User: Here are the two sequences.

Target, a rhodanese-like domain-containing protein from Psychromonas: MVNKSIKYTLIFTLGMLFNTSLFAEPIWIDVRSYIENKVDNIEGDKRISHSDIVDEISELFPDKNTDIRLYCRSGIRAENALSALHKAGYNNVINVGSIEHARELRFNNEPVK

Starting design, a 73-residue minibinder: DEDEELLAILIKEFPELIEKAKKDKKFQKVVEKHEKKIKKAAQSNKDPKEVLKRLLRIYSDFADEIAKIKRKQ

The predicted pose of the binder on its target:
């Protein structure tokens, strides 16, 4: 009787831990300059200069498997940031290109420039 | 006003970015190109909001071109 109760508790607990890991939202990073972000941005996203990104991401997100999405104006700066994060051991980083494309991916059917 | 605040920030930061880039000869053509665009935009006598938009576009293009040259290393 006690073993059956513990068994169901363990299954429920393990399922919750497993599922929460599967539903973690990506970390969206704008790698443009301060003034570019100040003028037009996606609310709630973090802005980290591509030159500072390894140091700041390492401190904020030490898990090297953190799901990171990068964007900038055109994708060029985000590709530099991607390369730097790869060298630092981050294996789950994607350059999504422009901020407009990041909006399309996240807000489906939203107007695009 | 928000547009005036944003323009003030850009006026302070854009020259600093230009001066930093001038220190490295590999950026010389990009710097010269964008300085000409800045002068043209500043002389346009357009509405301040439109001047802000043009200057920000020039800033963003400049930042992208700098990043592109750095990738070629």
């Amino acid at each position: 009787m006690v073993n059956k109760s513990i068994k169901y508790t363990l299954i429920f607990t393990l399922g919750m831990l497993f599922n929460t890991s599967l539903f973690a939202e990506p970390i969206w990073i704008d790698v443009r300059s301060y003034i570019e972000n100040k003028v037009d941005n996606i609310e709630g996203d973090k802005r980290i200069s591509h030159s500072d990104i390894v140091d700041e991401i390492s401190e904020l997100f030490p898990d090297k498997n953190t799901d990171i999405r990068l964007y900038c104006r055109s994708g060029i700066r985000a590709e530099n940031a991607l390369s730097a994060l790869h060298k630092a051991g981050y294996n789950n980083v994607i350059n999504v290109g422009s901020i407009e494309h990041a909006r399309e991916l996240r807000f489906n059917n939203e107007p695009v420039k | 006003d928000e547009d005036e605040e944003l323009l003030a920030i850009l006026i302070k930061e854009f020259p600093e970015l230009i001066e930093k880039a001038k220190k490295d000869k590999k950026f010389q053509k990009v710097v010269e190109k964008h300085e000409k665009k800045i002068k043209k935009a500043a002389q346009s006598n357009k509405d301040p909001k439109e001047v802000l938009k043009r200057l920000l576009r020039i800033y963003s293009d400049f930042a992208d071109e700098i990043a592109k040259i750095k990738r070629k290393q």

Where do they meet?

Expert: The binder's first and third helices cover a mostly helical site. Binder Leu6, Ile9, Leu10, Leu56 and Tyr59 gather around target Tyr34, Ile35, Lys38 and Val39. Further along, binder residues 60 to 71 meet a more polar stretch that includes target Arg73, Ser74, Arg77 and Asn80. All structures and binding outcomes here are computed, and none has been measured.

User: L10V with D64E: good idea or bad idea for binding?

Expert: Bad idea; predicted binding drops sharply, and the start remains the current lead. Binder Leu10 rests against target Ile35, while Asp64 hydrogen-bonds to target Ser74 and forms a salt bridge with Arg77. Valine shortens the first side chain, and glutamate pushes the second one's charge further out. Either could spoil the fit, but the variant has no reliable placement to show which.

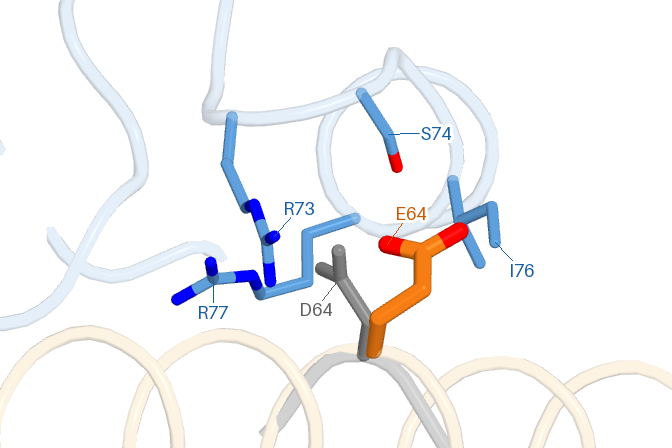
D64E overlaid on the earlier pose near target Arg73, Ser74, Ile76 and Arg77, with the old side chain gray, the new one orange and the target blue. Here and below, any dashes link polar atoms that lie close in one sampled model; the description keeps to bonds found in a majority of the models.

User: Evaluate L6Y with L52F: better binder, worse binder, or equivalent?

Expert: A better binder, by prediction, so this becomes the current lead. Binder Tyr6 lies against target Lys38 and Val39, as leucine does. Phe52 reaches target Val39, where Leu52 has no lasting contact. Binder Glu5 also gains a salt bridge with Lys38, though Tyr59 loses touch with target Glu36. The rings plausibly cover this greasy patch more fully, but their contributions can't be separated.

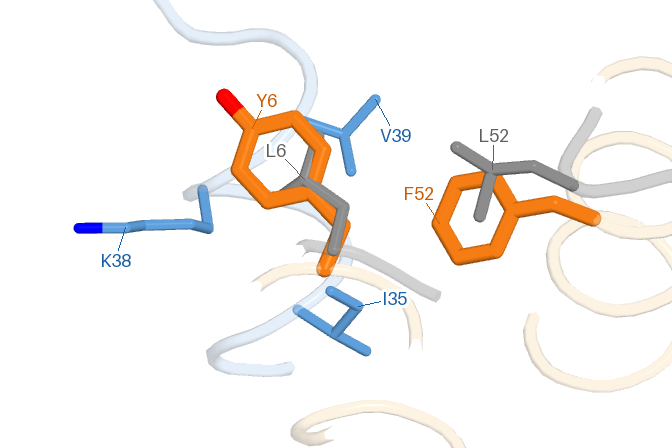
L6Y and L52F beside target Ile35, Lys38 and Val39.

User: How do Y6F, I9G and D64E together change affinity?

Expert: They probably lower it a great deal, and none is kept. The bound arrangement becomes uncertain. Binder position 6 loses its hydroxyl, Asp64 is lengthened again, and Ile9 gives up the side chain that meets target Tyr34 and Ile35. Glycine also tends to destabilize helices, so there are several possible causes.

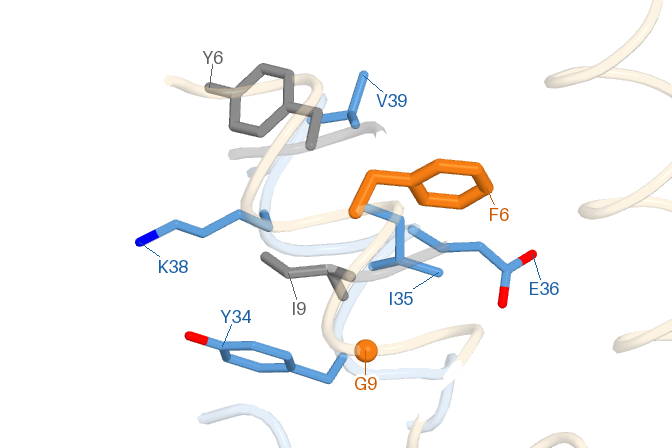
Y6F and I9G overlaid on the earlier pose, with target Tyr34, Ile35, Glu36, Lys38 and Val39.

User: Judge the E4K, E50D, R71Q variant: does binding drop?

Expert: No, predicted binding climbs, and all three changes join the current lead. Binder Arg71 only leans against target Glu79 and Asn80. Gln71 gives up Glu79 but hydrogen-bonds to Asn80 and the backbone of Ile76, which suits an amide that can both donate and accept. Binder positions 4 and 50 stay off the interface, making Gln71 the likeliest contributor, though it isn't tested alone.

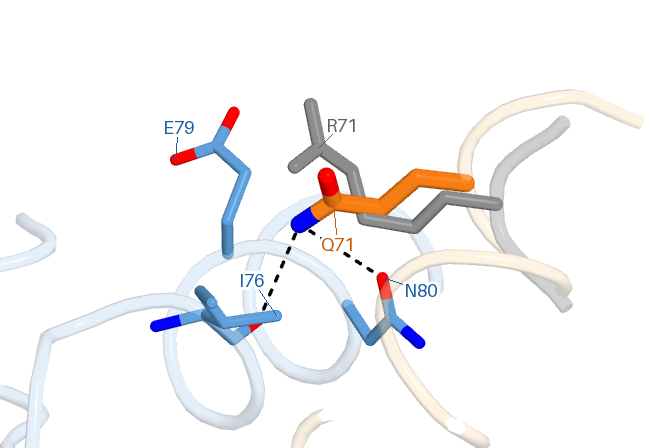
R71Q with target Ile76, Glu79 and Asn80.

User: Say what Y6G with K70L does to the interaction.

Expert: It is predicted to loosen it severely, so both are dropped. In the current lead, binder Tyr6 spans target Ile35, Lys38 and Val39, while Lys70 merely grazes Asn80. The variant finds no dependable pose. Stripping away the ring seems the greater loss, though the leucine may also matter.

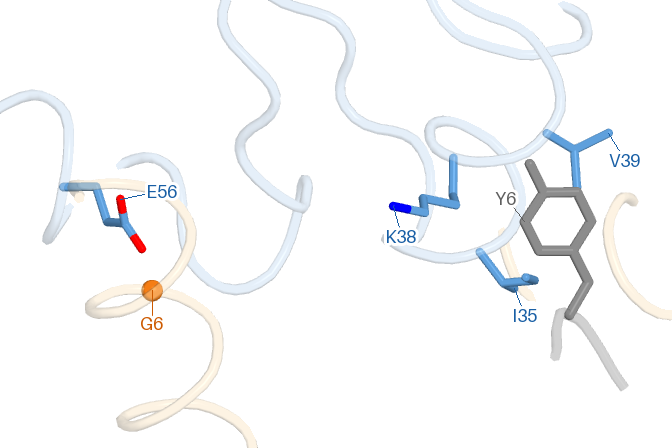
Y6G overlaid on the earlier pose, with target Ile35, Lys38, Val39 and Glu56.

User: What's the binding verdict on L10I with A67I?

Expert: Unfavorable: much weaker predicted binding, and the current lead stands. Binder Ala67 sits against target Arg77, close enough for a backbone hydrogen bond with Asn80. A bulky isoleucine may not fit there, and moving the branch point at position 10 may disturb the contact with target Ile35. Without a trustworthy pose, both remain guesses.

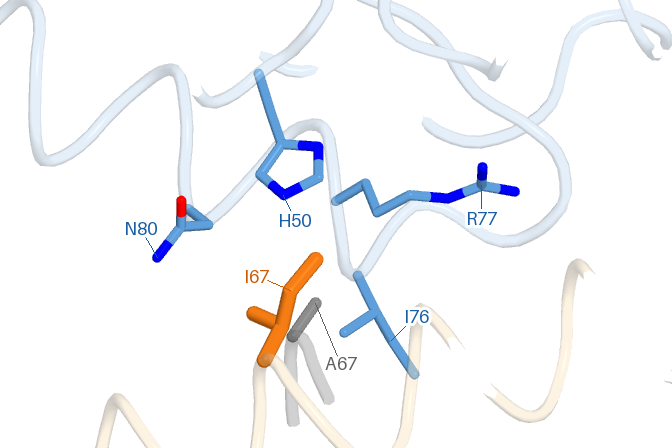
A67I with target His50, Ile76, Arg77 and Asn80.

User: E5W, E13S and Q71V: good idea or bad?

Expert: Bad idea; predicted binding falls steeply, and the set is discarded. In the current lead, binder Glu13 touches target Ile35 and hydrogen-bonds to its backbone; the shorter serine does neither. Val71 still meets target Asn80 but cannot make glutamine's side-chain hydrogen bonds. Trp5 finds target Tyr34 in place of Glu5's faint contact with Lys38, which apparently doesn't compensate.

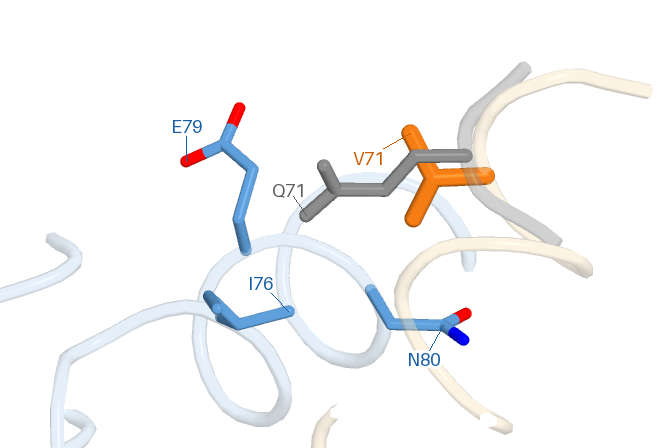
Q71V with target Ile76, Glu79 and Asn80.

User: Evaluate E5W with E13Y: better, worse, or equivalent?

Expert: Far worse in the prediction, so neither is kept. Binder Trp5 now lies along target Lys38, and Tyr59 regains target Glu36. However, Tyr13 makes neither of Glu13's contacts with target Ile35, and Ile9 comes away from target Tyr34. With Gln71 intact this time, suspicion falls on the changes in the first helix.

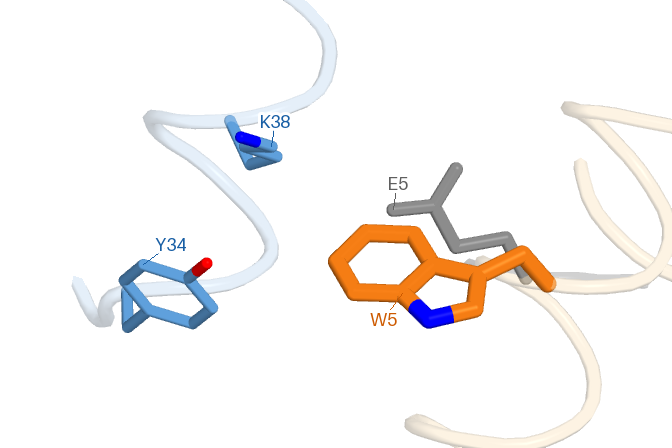
E5W beside target Tyr34 and Lys38.

User: How does E5M with E13Y change affinity?

Expert: It probably lowers it greatly, and the current lead is unchanged. Binder Met5 and Tyr13 both fail to engage the target, and Ile9 again loses target Tyr34. The backbone hydrogen bond from Glu13 looks valuable, since neither a small polar residue nor a ring replaces it. Each of these variants also removes Glu5, however, so the blame may be shared.

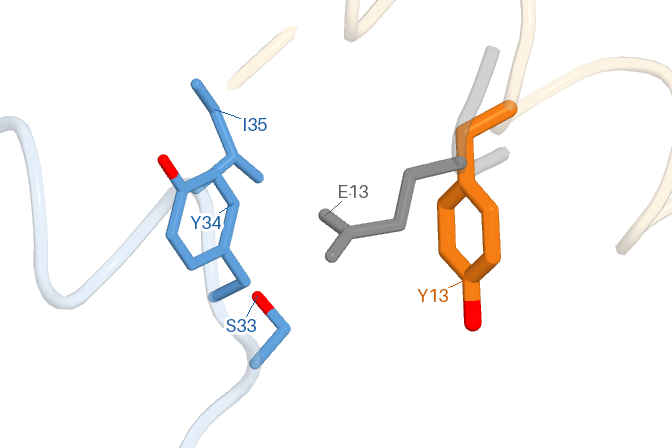
E13Y near target Ser33, Tyr34 and Ile35.

User: Judge K70Q on its own: does binding drop?

Expert: No, it is predicted to climb, and Gln70 enters the current lead. Binder Lys70 just brushes target Asn80, and glutamine brushes both Asn80 and His50. The gain belongs to this change, but such light contacts hardly explain it. Removing a positive charge near the target's arginine-bearing stretch may help.

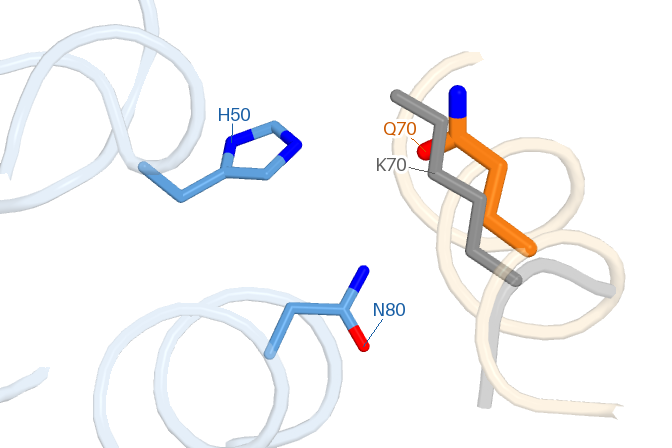
K70Q with target His50 and Asn80.

User: Say what E5D with Y6W does to the interaction.

Expert: It loosens the modelled interaction, so both are set aside. Binder Glu5 forms a salt bridge with target Lys38 in the current lead, and the shorter aspartate loses it. Trp6 covers the same target residues as tyrosine: Ile35, Lys38 and Val39. The missing bridge is the visible difference, though the larger ring could also fit less well.

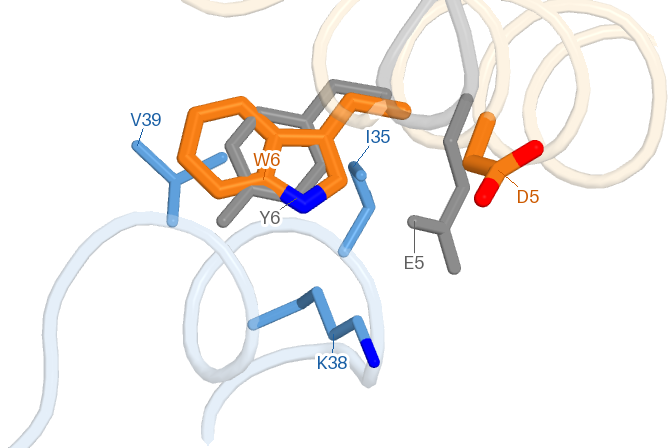
Y6W and E5D with target Ile35, Lys38 and Val39.

User: What's the verdict on L10A, A63V and Q70K?

Expert: Unfavorable: predicted binding is far weaker, and none carries forward. Binder Ala10 scarcely reaches target Ile35, and Glu13 and Tyr59 also stop nestling against it. Val63 keeps alanine's contact with target Arg77, and Leu56 picks up target Glu36, but Gln71 loses its bond to the Ile76 backbone. Lys70 undoes an earlier gain, and thinner cover over Ile35 plausibly adds to the cost.

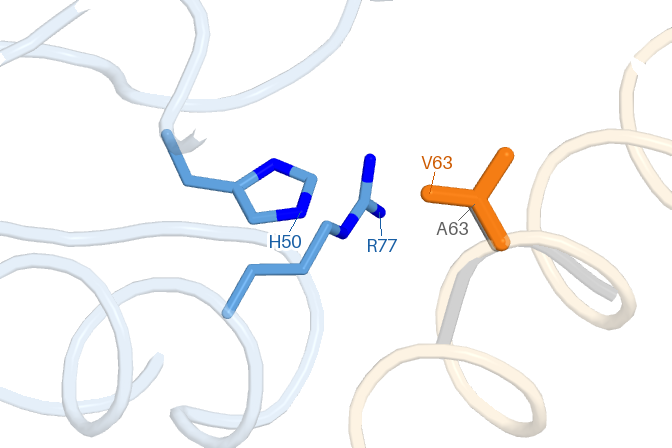
A63V with target His50 and Arg77.

User: H34A with V51R: good idea or bad?

Expert: Good idea; predicted affinity rises, and both join the current lead. Neither binder position contacts the target before or after. Elsewhere, binder Tyr6 gains a hydrogen bond to the backbone of target Lys38, while Gln71 loses its hydrogen bond to Asn80. That exchange doesn't clearly explain the gain, which may come indirectly through the binder's fold.

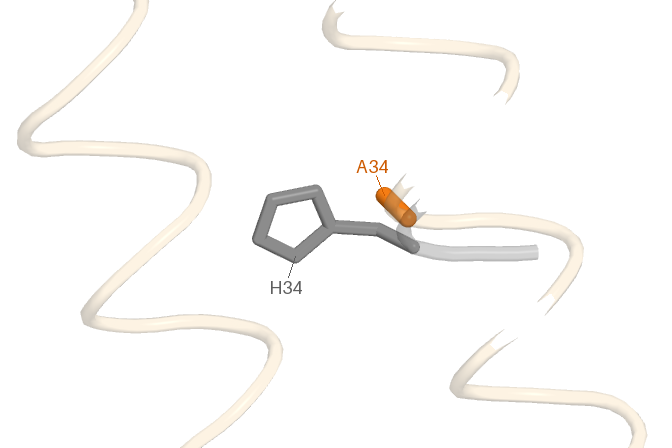
H34A, with no target residue close enough to be drawn.

User: Evaluate E5D, F52P and D61A: better, worse, or equivalent?

Expert: Much worse, as modelled, and the current lead stays. No convincing complex emerges. The changes threaten binder Glu5's salt bridge with target Lys38, remove Asp61's with Arg73, and take Phe52's ring off Ile35 and Val39. Proline may also distort the third helix, which carries much of the interface, but no single cause is isolated.

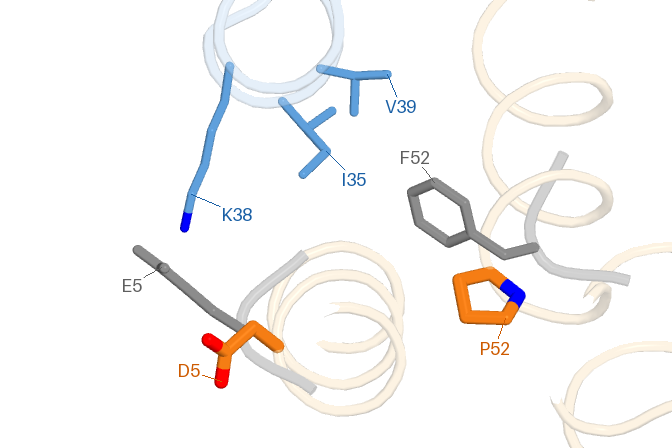
F52P and E5D with target Ile35, Lys38 and Val39.

User: How does Y6F with D64F change affinity?

Expert: It probably lowers it drastically, so neither is retained, and the pose is again uncertain. Binder Asp64 by now bridges target Arg73 and Arg77, hydrogen-bonds to Ser74 and touches Ile76. Phenylalanine cannot supply those polar bonds. Phe6 keeps a ring but lacks the hydroxyl that may bond to target Lys38's backbone. Since it only ever appears alongside a change at 64, its own cost is unknown.

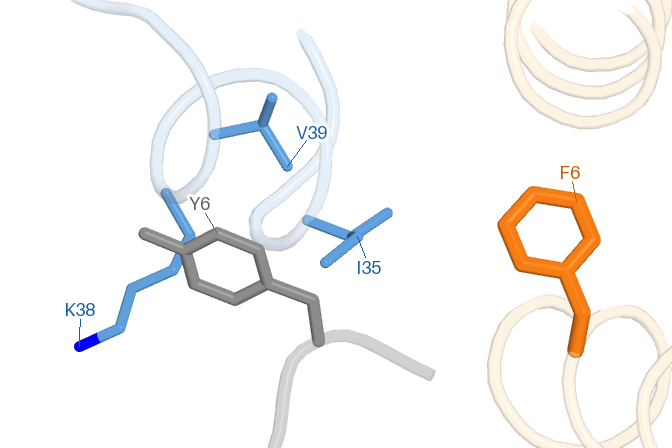
Y6F overlaid on the earlier pose, with target Ile35, Lys38 and Val39.

User: Judge the I11K, S44E, D61K variant: does binding drop?

Expert: No, predicted binding climbs, and this becomes the current lead. Binder Lys61 trades a salt bridge with target Arg73 for contact with a like charge, which would normally be unfavorable. Binder Arg57 and Ser60 move away from Arg73, Asp64 leaves target Ile76, and Gln71 recovers its hydrogen bond to Asn80. Binder positions 11 and 44 remain off the interface. The contacts don't settle why this helps, but Asp61's bridge appears dispensable, perhaps because Asp64 also pairs with Arg73.

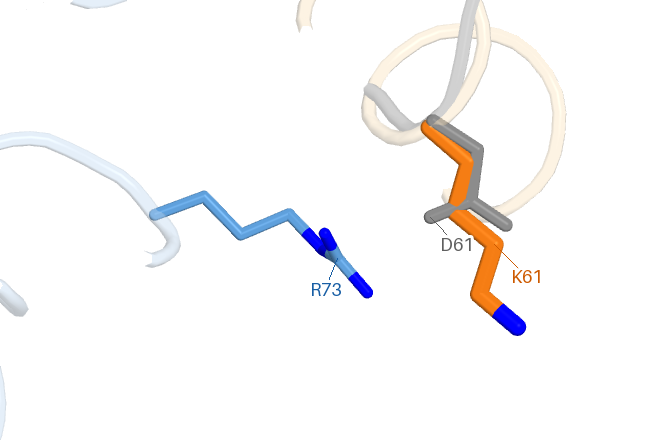
D61K beside target Arg73.

User: Which design is best overall, and what does this target want?

Expert: That last variant is best, with a confidently modelled interface and far stronger predicted binding than the start. It carries E4K, L6Y, I11K, H34A, S44E, E50D, V51R, L52F, D61K, K70Q and R71Q.

Final design: DEDKEYLAILKKEFPELIEKAKKDKKFQKVVEKAEKKIKKAAQENKDPKDRFKRLLRIYSKFADEIAKIQQKQ

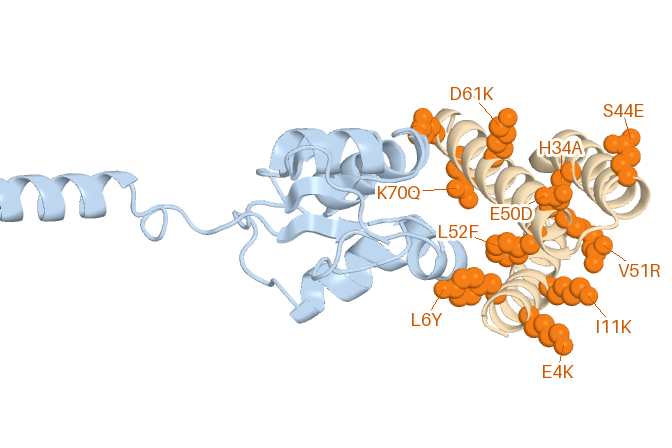
The whole final complex, with the target pale blue, the binder pale orange and side chains that differ from the start as orange spheres.

The predictions favor generous hydrophobic cover over target Ile35 and Val39, supplied by binder Tyr6, Ile9, Leu10, Phe52, Leu56 and Tyr59. Around that patch they favor polar side chains with enough reach: binder Glu5 for target Lys38, Glu13 for the Ile35 backbone, and Ser60 for Glu36.

At the polar end, they favor a short acid at binder position 64 to engage target Arg73, Ser74 and Arg77, with small alanines at 63 and 67 against Arg77. Glutamine suits position 71, where it bonds to target Asn80 and the Ile76 backbone, and is preferred to lysine at 70.

They disfavor glycine or proline in the contacting helices, smaller or differently branched residues at binder position 10, and replacing Glu5, Glu13 or Asp64. Most of these preferences come from combined changes, so they are firmer for the groups tried than for any one residue.